# A nanobody against intraflagellar transport protein 122 homolog

The nanobody covered a surface of strands and adjoining loops on intraflagellar transport protein 122 homolog, where aliphatic and aromatic side chains lay among polar and charged ones. All structures and effects on binding came from a model's assessment of the predicted interface, and none was measured.

Target sequence: MRAVKLWVDNVRDKDQNPQCIYDLAFHPEGKLLIVTAGSRVLVYDSSDGRVQQTLKGHRDLVYCLSYTRDGSRFASGGADKTVIIWDAESGEGVLKYTHNDSIQCLAYSPVSQLLLSCTSSDIG

Starting nanobody: QVQLQESGGGLVQAGGSLRLSCVASGRSLSDFLDVWFRQAPGKERKFVAAIAGTKAAYAESVKGRFTISRDNAKNTVHLQMNSLKPEDTAVYYCHSFDASTNESYWGKGTQVTVSS

Computed backbone of the complex, before any changes:
């Protein structure tokens, strides 16, 4: 199944919509790389260098990503003060958490399902 | 138009080190994902390492031995390869992905040969 081509694959005016890449995370089993690009999360196929899927759900810049150890889920967070948990296979957002400030970092535990998040005002 | 040129390959003994470079021309870097791939004879091209901004990711087989870095002032991506093994023998390709246009660019590759 090929990636769905989205209506927004053209460069927008740079003063309105920068597409900065702030973070990336490699799927533990080695075929996929997830990448922040502005408010989007891209699923990049590391075997052929093409985007499989574009994940939309954040309303502002995405700063950080983390995979679970088994690669079944990953988290994204950023300036919209939310953390979204995604199912890695389907690309669907399964959970959404709202914090009191921008999400600056995320890390899944290497041995459990715990997710640490931090904001500009505290570590949550 | 983005163009990529690799250098720094060659023949090295097992346990040795090499530093690969990839010079990019034609674009500024803030919207780019830079990646090293490699292809051993008779095998599929495989991911080695990626960098965006100050963040990097590595294939498990090279973690702890290889380091990817980027010099934005020189528009250059490096791959420092330490503790080289014969299994690292391959053509190494530089790849850049432009998140703004969804376009990919590839270098021509540089040969790395690790003798036992």
């Amino acid at each position: 199944m090929r990636a769905v081509k989205l209506w927004v694959d053209n460069v927008r005016d740079k003063d309105q919509n920068p597409q900065c890449i702030y973070d990336l995370a490699f799927h533990p089993e080695g075929k996929l790389l997830i990448v922040t690009a502005g408010s989007r999360v891209l699923v990049y196929d590391s075997s052929d260098g093409r985007v499989q899927q574009t994940l939309k759900g954040h309303r502002d810049l995405v700063y950080c990503l983390s995979y679970t150890r088994d690669g079944s889920r990953f988290a994204s967070g950023g300036a919209d003060k939310t953390v979204i948990i995604w199912d890695a296979e389907s690309g669907e957002g399964v959970l959404k958490y709202t914090h009191n400030d921008s999400i600056q970092c995320l890390a899944y535990s290497p041995v459990s399902q715990l997710l640490l998040s931090c904001t500009s005002s505290d570590i949550g | 138009q983005v163009q990529l040129q690799e250098s720094g390959g060659g023949l090295v003994q097992a346990g040795g080190s090499l530093r690969l470079s990839c010079v990019a021309s034609g674009r500024s870097l803030s919207d780019f994902l830079d990646v090293w791939f490699r292809q051993a004879p008779g095998k599929e091209r495989k991911f080695v390492a990626a960098i965006a901004g100050t963040k990097a990711a590595y294939a498990e087989s090279v973690k702890g031995r290889f380091t990817i870095s980027r010099d934005n002032a020189k528009n250059t991506v490096h791959l420092q390869m330490n503790s080289l093994k014969p299994e690292d023998t391959a053509v190494y390709y530089c790849h850049s992905f432009d998140a703004s246009t969804n376009e990919s660019y590839w270098g021509k590759g540089t040969q790395v040969t690790v003798s036992s």

Residues are numbered sequentially along each chain, not by an antibody scheme. In the starting design, binder L33 in the first binding loop (CDR1) and binder H95 and F97 in CDR3 gathered around target Y44. CDR2 lay against target I21, D23 and F26, while the framework reached target F26 and S46. Each variant was made from the best design so far, called the reference, and compared with it. The starting design was the first reference.

## The loops around target Y44 and I21

The CDR1 substitution L33->P ranked far lower than the reference. Binder L33 had rested against target Y44 and the target's own L33, whereas the proline variant could not be placed reliably. Proline has less reach and restricts the backbone, and either property may have disturbed this hydrophobic contact.

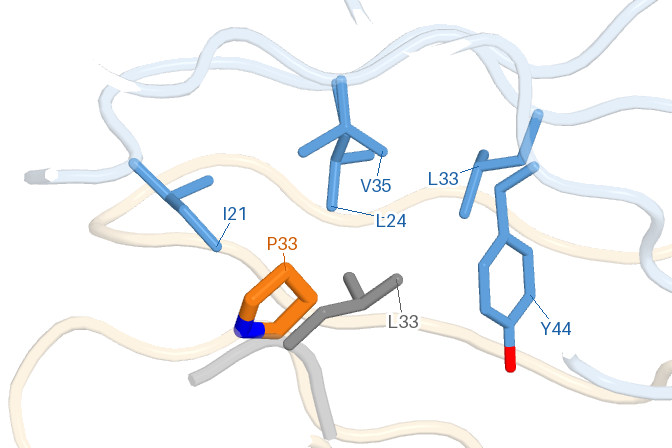
Binder L33->P overlaid on the reference pose near target I21, L33 and Y44, with the old side chain gray, the new one orange and target residues blue. These views use one predicted model apiece and draw its polar contacts as dashes; the text goes by what most predictions agree on, which may be fewer bonds.

With H95->E and S104->R together in CDR3, predicted binding was much weaker. Binder H95 had hydrogen-bonded to target Y44 and touched G49, whose backbone formed a hydrogen bond with binder S104. The variant had no dependable binding geometry. Both new charges could have upset these interactions, and their effects could not be separated.

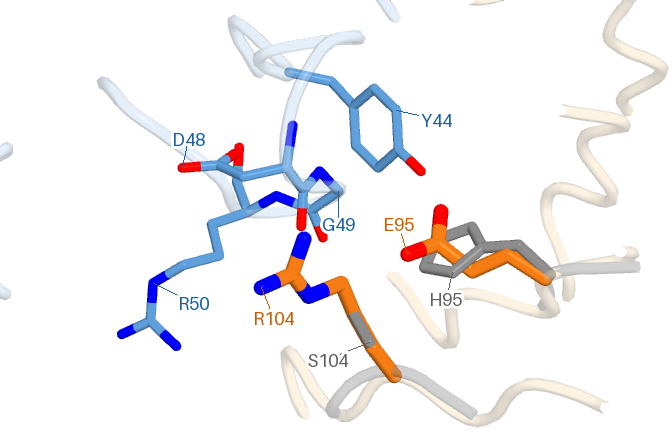
Binder H95->E and S104->R superimposed on the reference pose, beside target Y44, D48, G49 and R50.

Pairing D31->E in CDR1 with A99->R in CDR3 was expected to reduce affinity sharply. Binder D31 had only grazed target Q19, C20 and I21, while A99 had sat against I21 and made a backbone hydrogen bond to target R40. No convincing complex emerged, perhaps because arginine was too long for the space that alanine occupied.

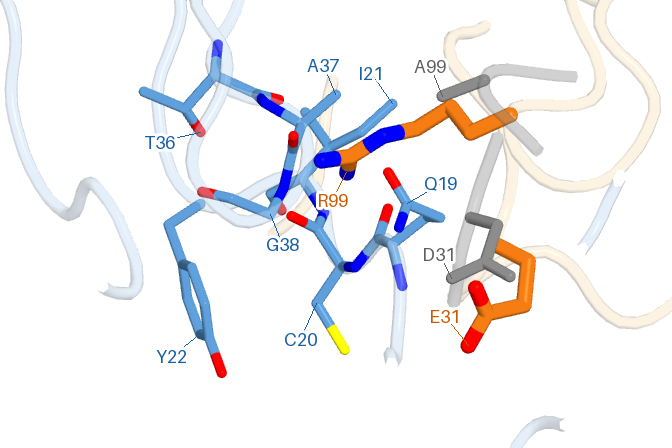
Binder D31->E and A99->R laid onto the reference pose near target Q19, C20, I21 and A37.

The variant carrying F32->W in CDR1 and A52->F in CDR2 ranked much lower. Both original residues had met target I21, F32 lightly and A52 more closely. With both enlarged, the nanobody's position became uncertain, possibly because the larger rings crowded the same target side chain.

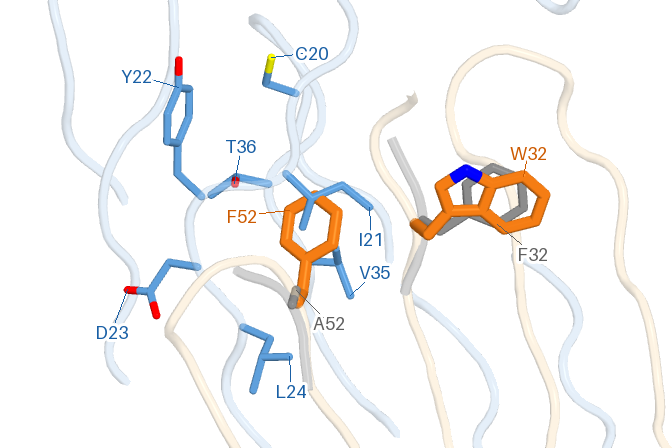
Binder F32->W and A52->F overlaid on the reference pose around target I21, Y22, D23 and L24.

Predicted binding was weaker with L33->I in CDR1. The leucine's contacts with target L33 and Y44 gave way to an arrangement too uncertain to interpret. Isoleucine matches leucine in size and is similarly hydrophobic, but it branches closer to the backbone, so shape appeared to matter here.

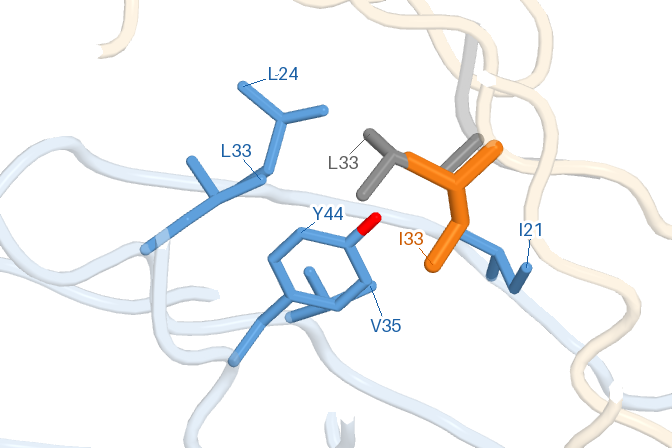
Binder L33->I among target I21, L24, L33, V35 and Y44.

At the same binder position, L33->W ranked far lower. Leucine had fitted against target L33 and Y44, but the model found no settled placement with tryptophan. Its broad, rigid ring system offered more hydrophobic surface, though probably in a shape that the site could not accommodate.

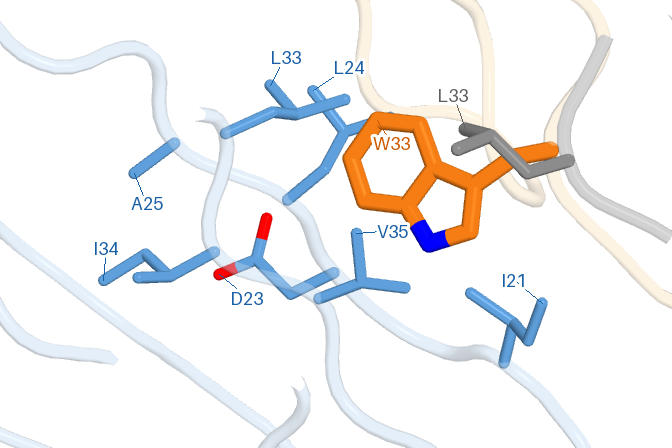
Binder L33->W superimposed on the reference pose near target I21, L24, L33 and V35.

The binder substitution V35->E, in CDR1, was expected to reduce affinity greatly. Valine had made only marginal contact with target Y44, yet the variant lacked a reliable pose. That contact alone did not explain the loss. A charge near the hydrophobic patch may have been costly, or valine may have supported the nanobody's own structure.

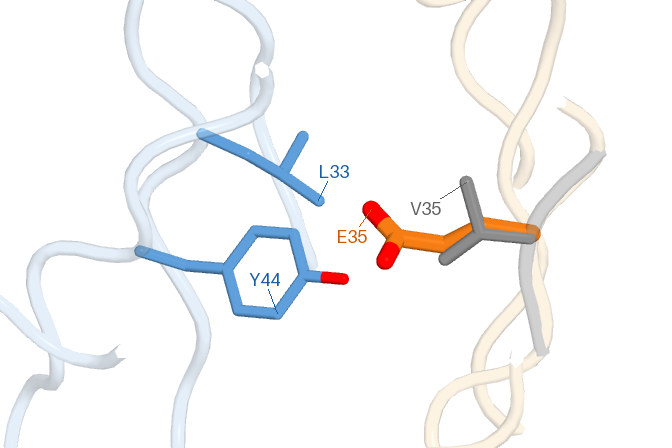
Binder V35->E laid onto the reference pose beside target L33 and Y44.

## The rim and the hydrophobic centre

Combining A57->V in CDR2 with S104->T in CDR3 left predicted binding essentially unchanged. Binder position 57 exchanged its contact with target F26 for one with L24, and T104 merely brushed target G49 where serine had formed a hydrogen bond. Elsewhere, binder D31 gained contact with target C20. Gains and losses may have balanced, and neither substitution was carried forward.

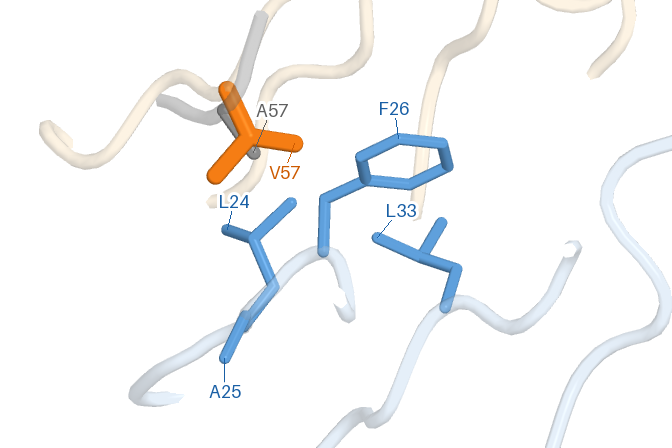
Binder A57->V with target L24, A25, F26 and L33.

A variant with D31->N in CDR1 and N102->L in CDR3 ranked lower. Binder D31 had lain at the fringe of target Q19, C20 and I21, and N102 had no persistent partner. The new complex was poorly defined. The pair removed a negative charge and added a hydrophobic side chain, but the contacts offered no clear explanation.

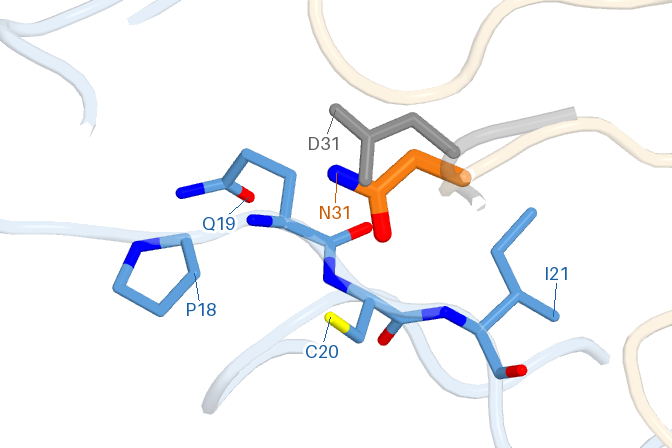
Binder D31->N overlaid on the reference pose near target P18, Q19, C20 and I21.

Back in CDR1, L33->F made predicted binding much weaker. No trustworthy arrangement replaced the leucine's packing against target L33 and Y44. Phenylalanine can pair favorably with a tyrosine, but only with enough room and a suitable angle, which this site may not have provided.

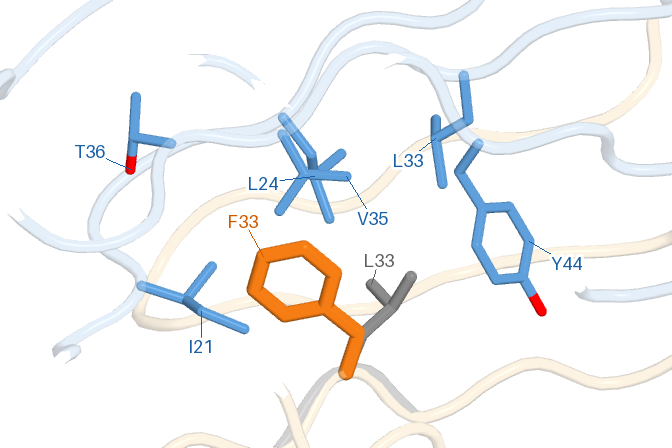
Binder L33->F superimposed on the reference pose among target I21, L24, L33, V35 and Y44.

Together, L33->R in CDR1 and S100->E in CDR3 ranked far below the reference. Binder L33 had contacted target L33 and Y44, and binder S100 had leaned on target Q19. The variant's contacts could not be assigned. Burying arginine among hydrophobic groups was a plausible cost, although glutamate could also have contributed.

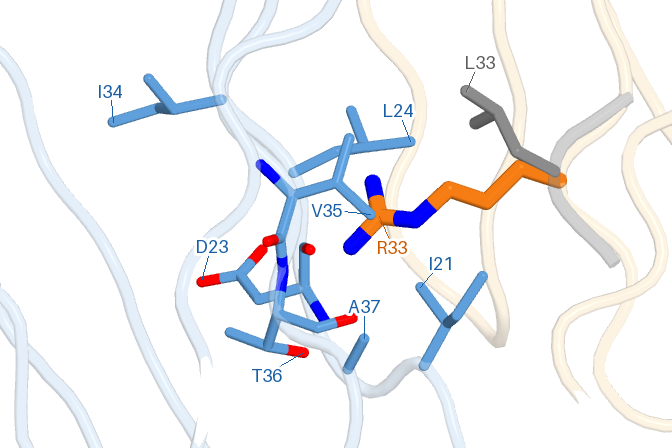
Binder L33->R laid onto the reference pose near target I21, D23, L24 and V35.

The combination of S30->K in CDR1 and S104->V in CDR3 ranked about level with the reference. Where binder S30 had skimmed target I21, K30 contacted C20 and formed a backbone-to-backbone hydrogen bond with I21. Binder V104, lacking a hydroxyl, lost the hydrogen bond to target G49 and kept only slight contact. That bond therefore seemed dispensable, or at least replaceable. The reference stayed as it was.

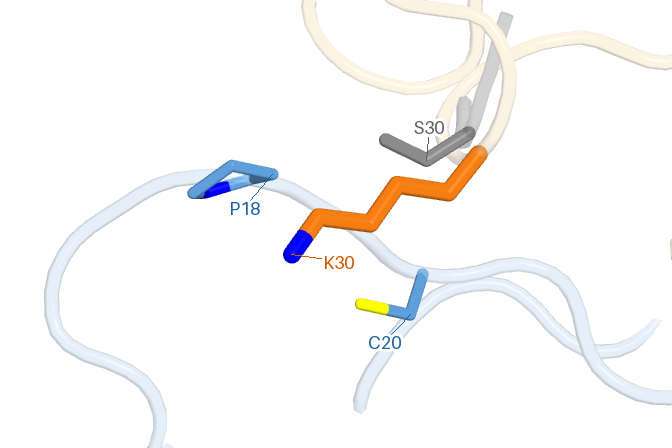
Binder S30->K beside target P18 and C20.

A large reduction in affinity was expected from F97->D and T101->A, both in CDR3. Binder F97 had covered target L42, Y44 and V51, whereas T101 had no lasting contact. The variant could not be positioned with confidence. Trading an aromatic ring for a small charged group on a hydrophobic patch was the likelier cause, though it was not tested alone.

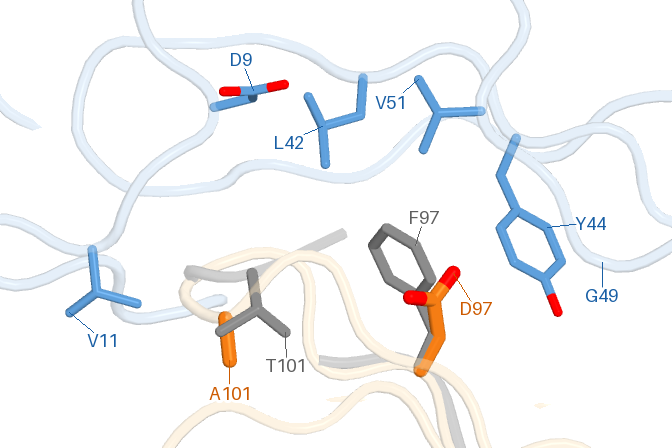
Binder F97->D and T101->A overlaid on the reference pose, with target D9, L42, Y44 and V51.

Predicted binding was far weaker with L33->Q in CDR1 and Y58->T in CDR2. Binder L33 had engaged target L33 and Y44, while Y58 had only just reached target F26. The resulting pose was unreliable. Glutamine's polar amide may have suited the leucine site poorly, but losing the tyrosine could also have mattered.

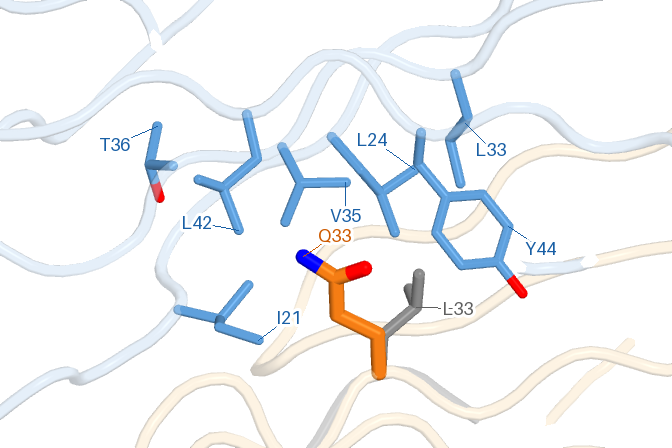
Binder L33->Q superimposed on the reference pose near target L33, V35, L42 and Y44.

On its own, L33->Y in CDR1 ranked much lower. The fit against target L33 and Y44 gave way to an uncertain placement. As with phenylalanine and tryptophan, a ring seemed unable to substitute for leucine's branched shape.

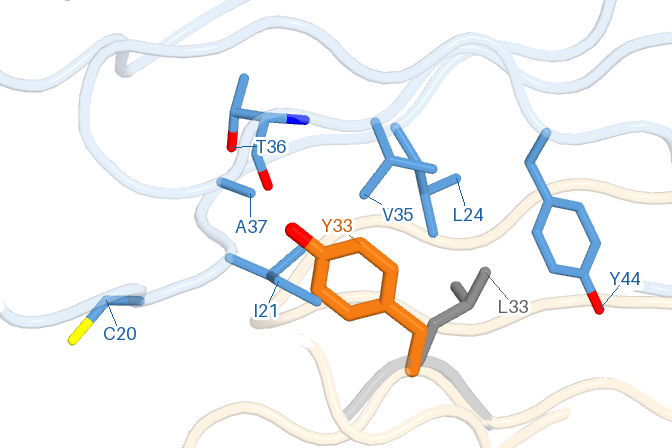
Binder L33->Y laid onto the reference pose among target I21, L24, V35 and Y44.

## CDR3 and the surface around target R40 and L42

The variant with A56->T in CDR2 and N102->D in CDR3 ranked higher. Binder position 56 touched target L24 only lightly before and after. Position 102, previously without a stable partner, now formed a salt bridge with target R40. Aspartate is close to asparagine in size but adds a charge complementary to arginine, making it the more plausible contributor, although no variant isolated it. Both substitutions were carried forward in the new reference.

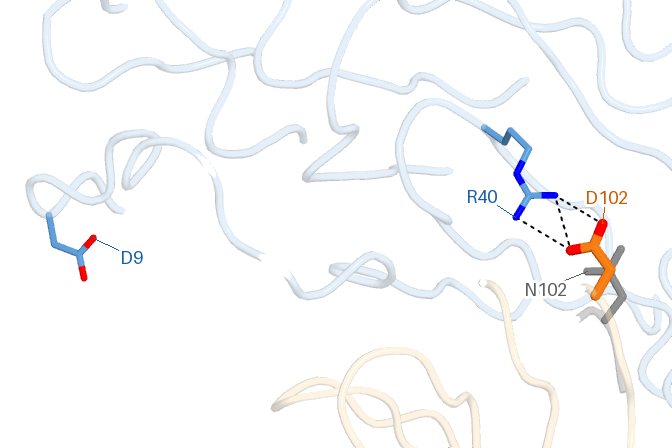
Binder N102->D with target D9 and R40.

Against this reference, L33->I in CDR1 with F97->I in CDR3 gave much weaker predicted binding. Binder L33 had lain against target L33 and Y44, and F97 against target L42 and V51. No clear pose remained. L33->I had already been unfavorable in the starting design, and the larger loss here suggested that isoleucine also replaced the phenylalanine ring poorly.

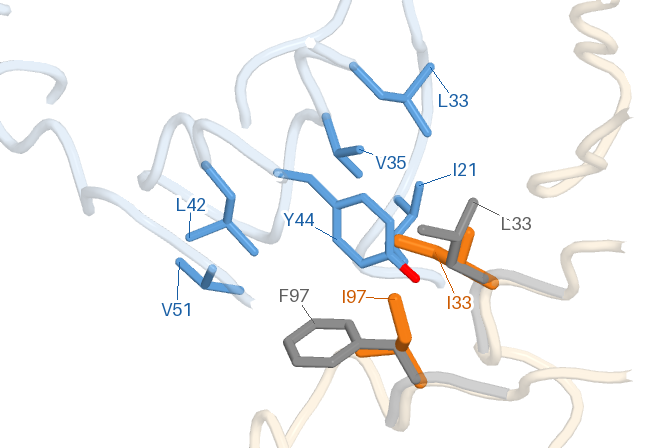
Binder L33->I and F97->I overlaid on the reference pose near target L33, L42, Y44 and V51.

The single CDR3 substitution A99->P was expected to enhance affinity greatly. Proline kept alanine's contact with target I21 and its backbone hydrogen bond to R40, and it also reached target Q19. Elsewhere, framework F47 of the binder gained contact with target Y44. The compact ring may have filled a little more space while holding CDR3 in a suitable conformation. This variant became the reference.

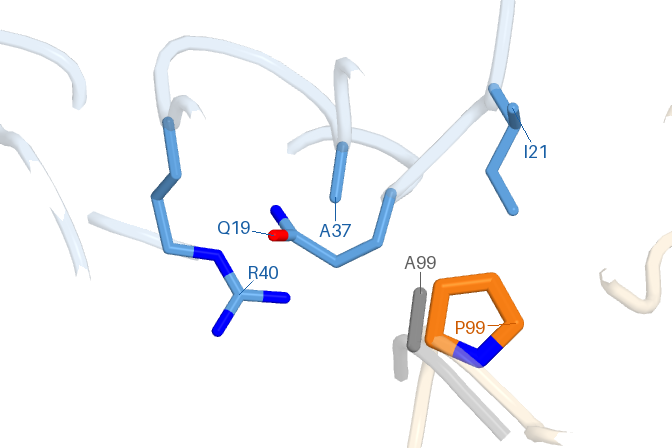
Binder A99->P beside target Q19, I21, A37 and R40.

## The whole interface

The best design overall carried A56->T, A99->P and N102->D. It ranked far higher than the starting nanobody, and its interface was predicted with moderate confidence.

Final nanobody: QVQLQESGGGLVQAGGSLRLSCVASGRSLSDFLDVWFRQAPGKERKFVAAIAGTKTAYAESVKGRFTISRDNAKNTVHLQMNSLKPEDTAVYYCHSFDPSTDESYWGKGTQVTVSS

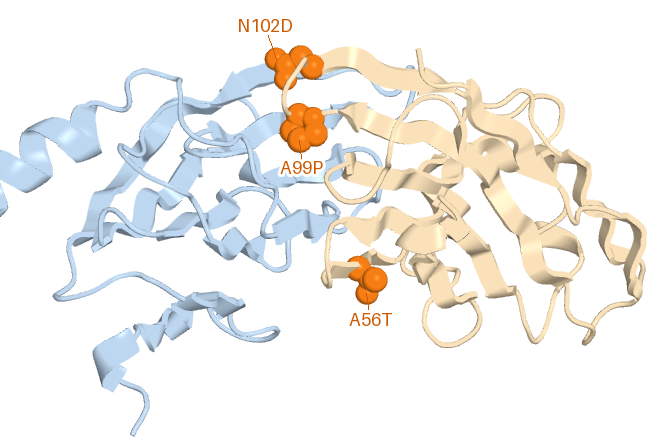
The whole final complex, with the target pale blue, the binder pale orange and the side chains from A56->T, A99->P and N102->D as orange spheres.

The predictions favored a closely fitted hydrophobic centre. In the final complex, binder L33 met target V35 and Y44, and binder F97 covered target L42, Y44 and V51. Leucine was preferred to every alternative tried at position 33, while the case for an aromatic ring at 97 rested on paired substitutions. The binder's framework added aromatic surface, with F47 spanning the region around target F26, L33 and Y44, F37 against S46, and W106 joining CDR3 residue H95 at G49. In CDR2, A52, K55 and A57 lay along target I21, D23, L24 and F26.

Around that centre, the predictions favored a compact proline at binder position 99, against target Q19 and I21, and probably a negative charge at 102, opposite target R40. Binder positions 30, 57 and 104 tolerated the paired changes tried, without benefit. The predictions argued against reshaping or enlarging binder L33 and against a negative charge at binder V35. Less certainly, because the substitutions came in pairs, they also disfavored charges at binder H95 and F97 and bulky side chains at positions 52 and 99 beside target I21.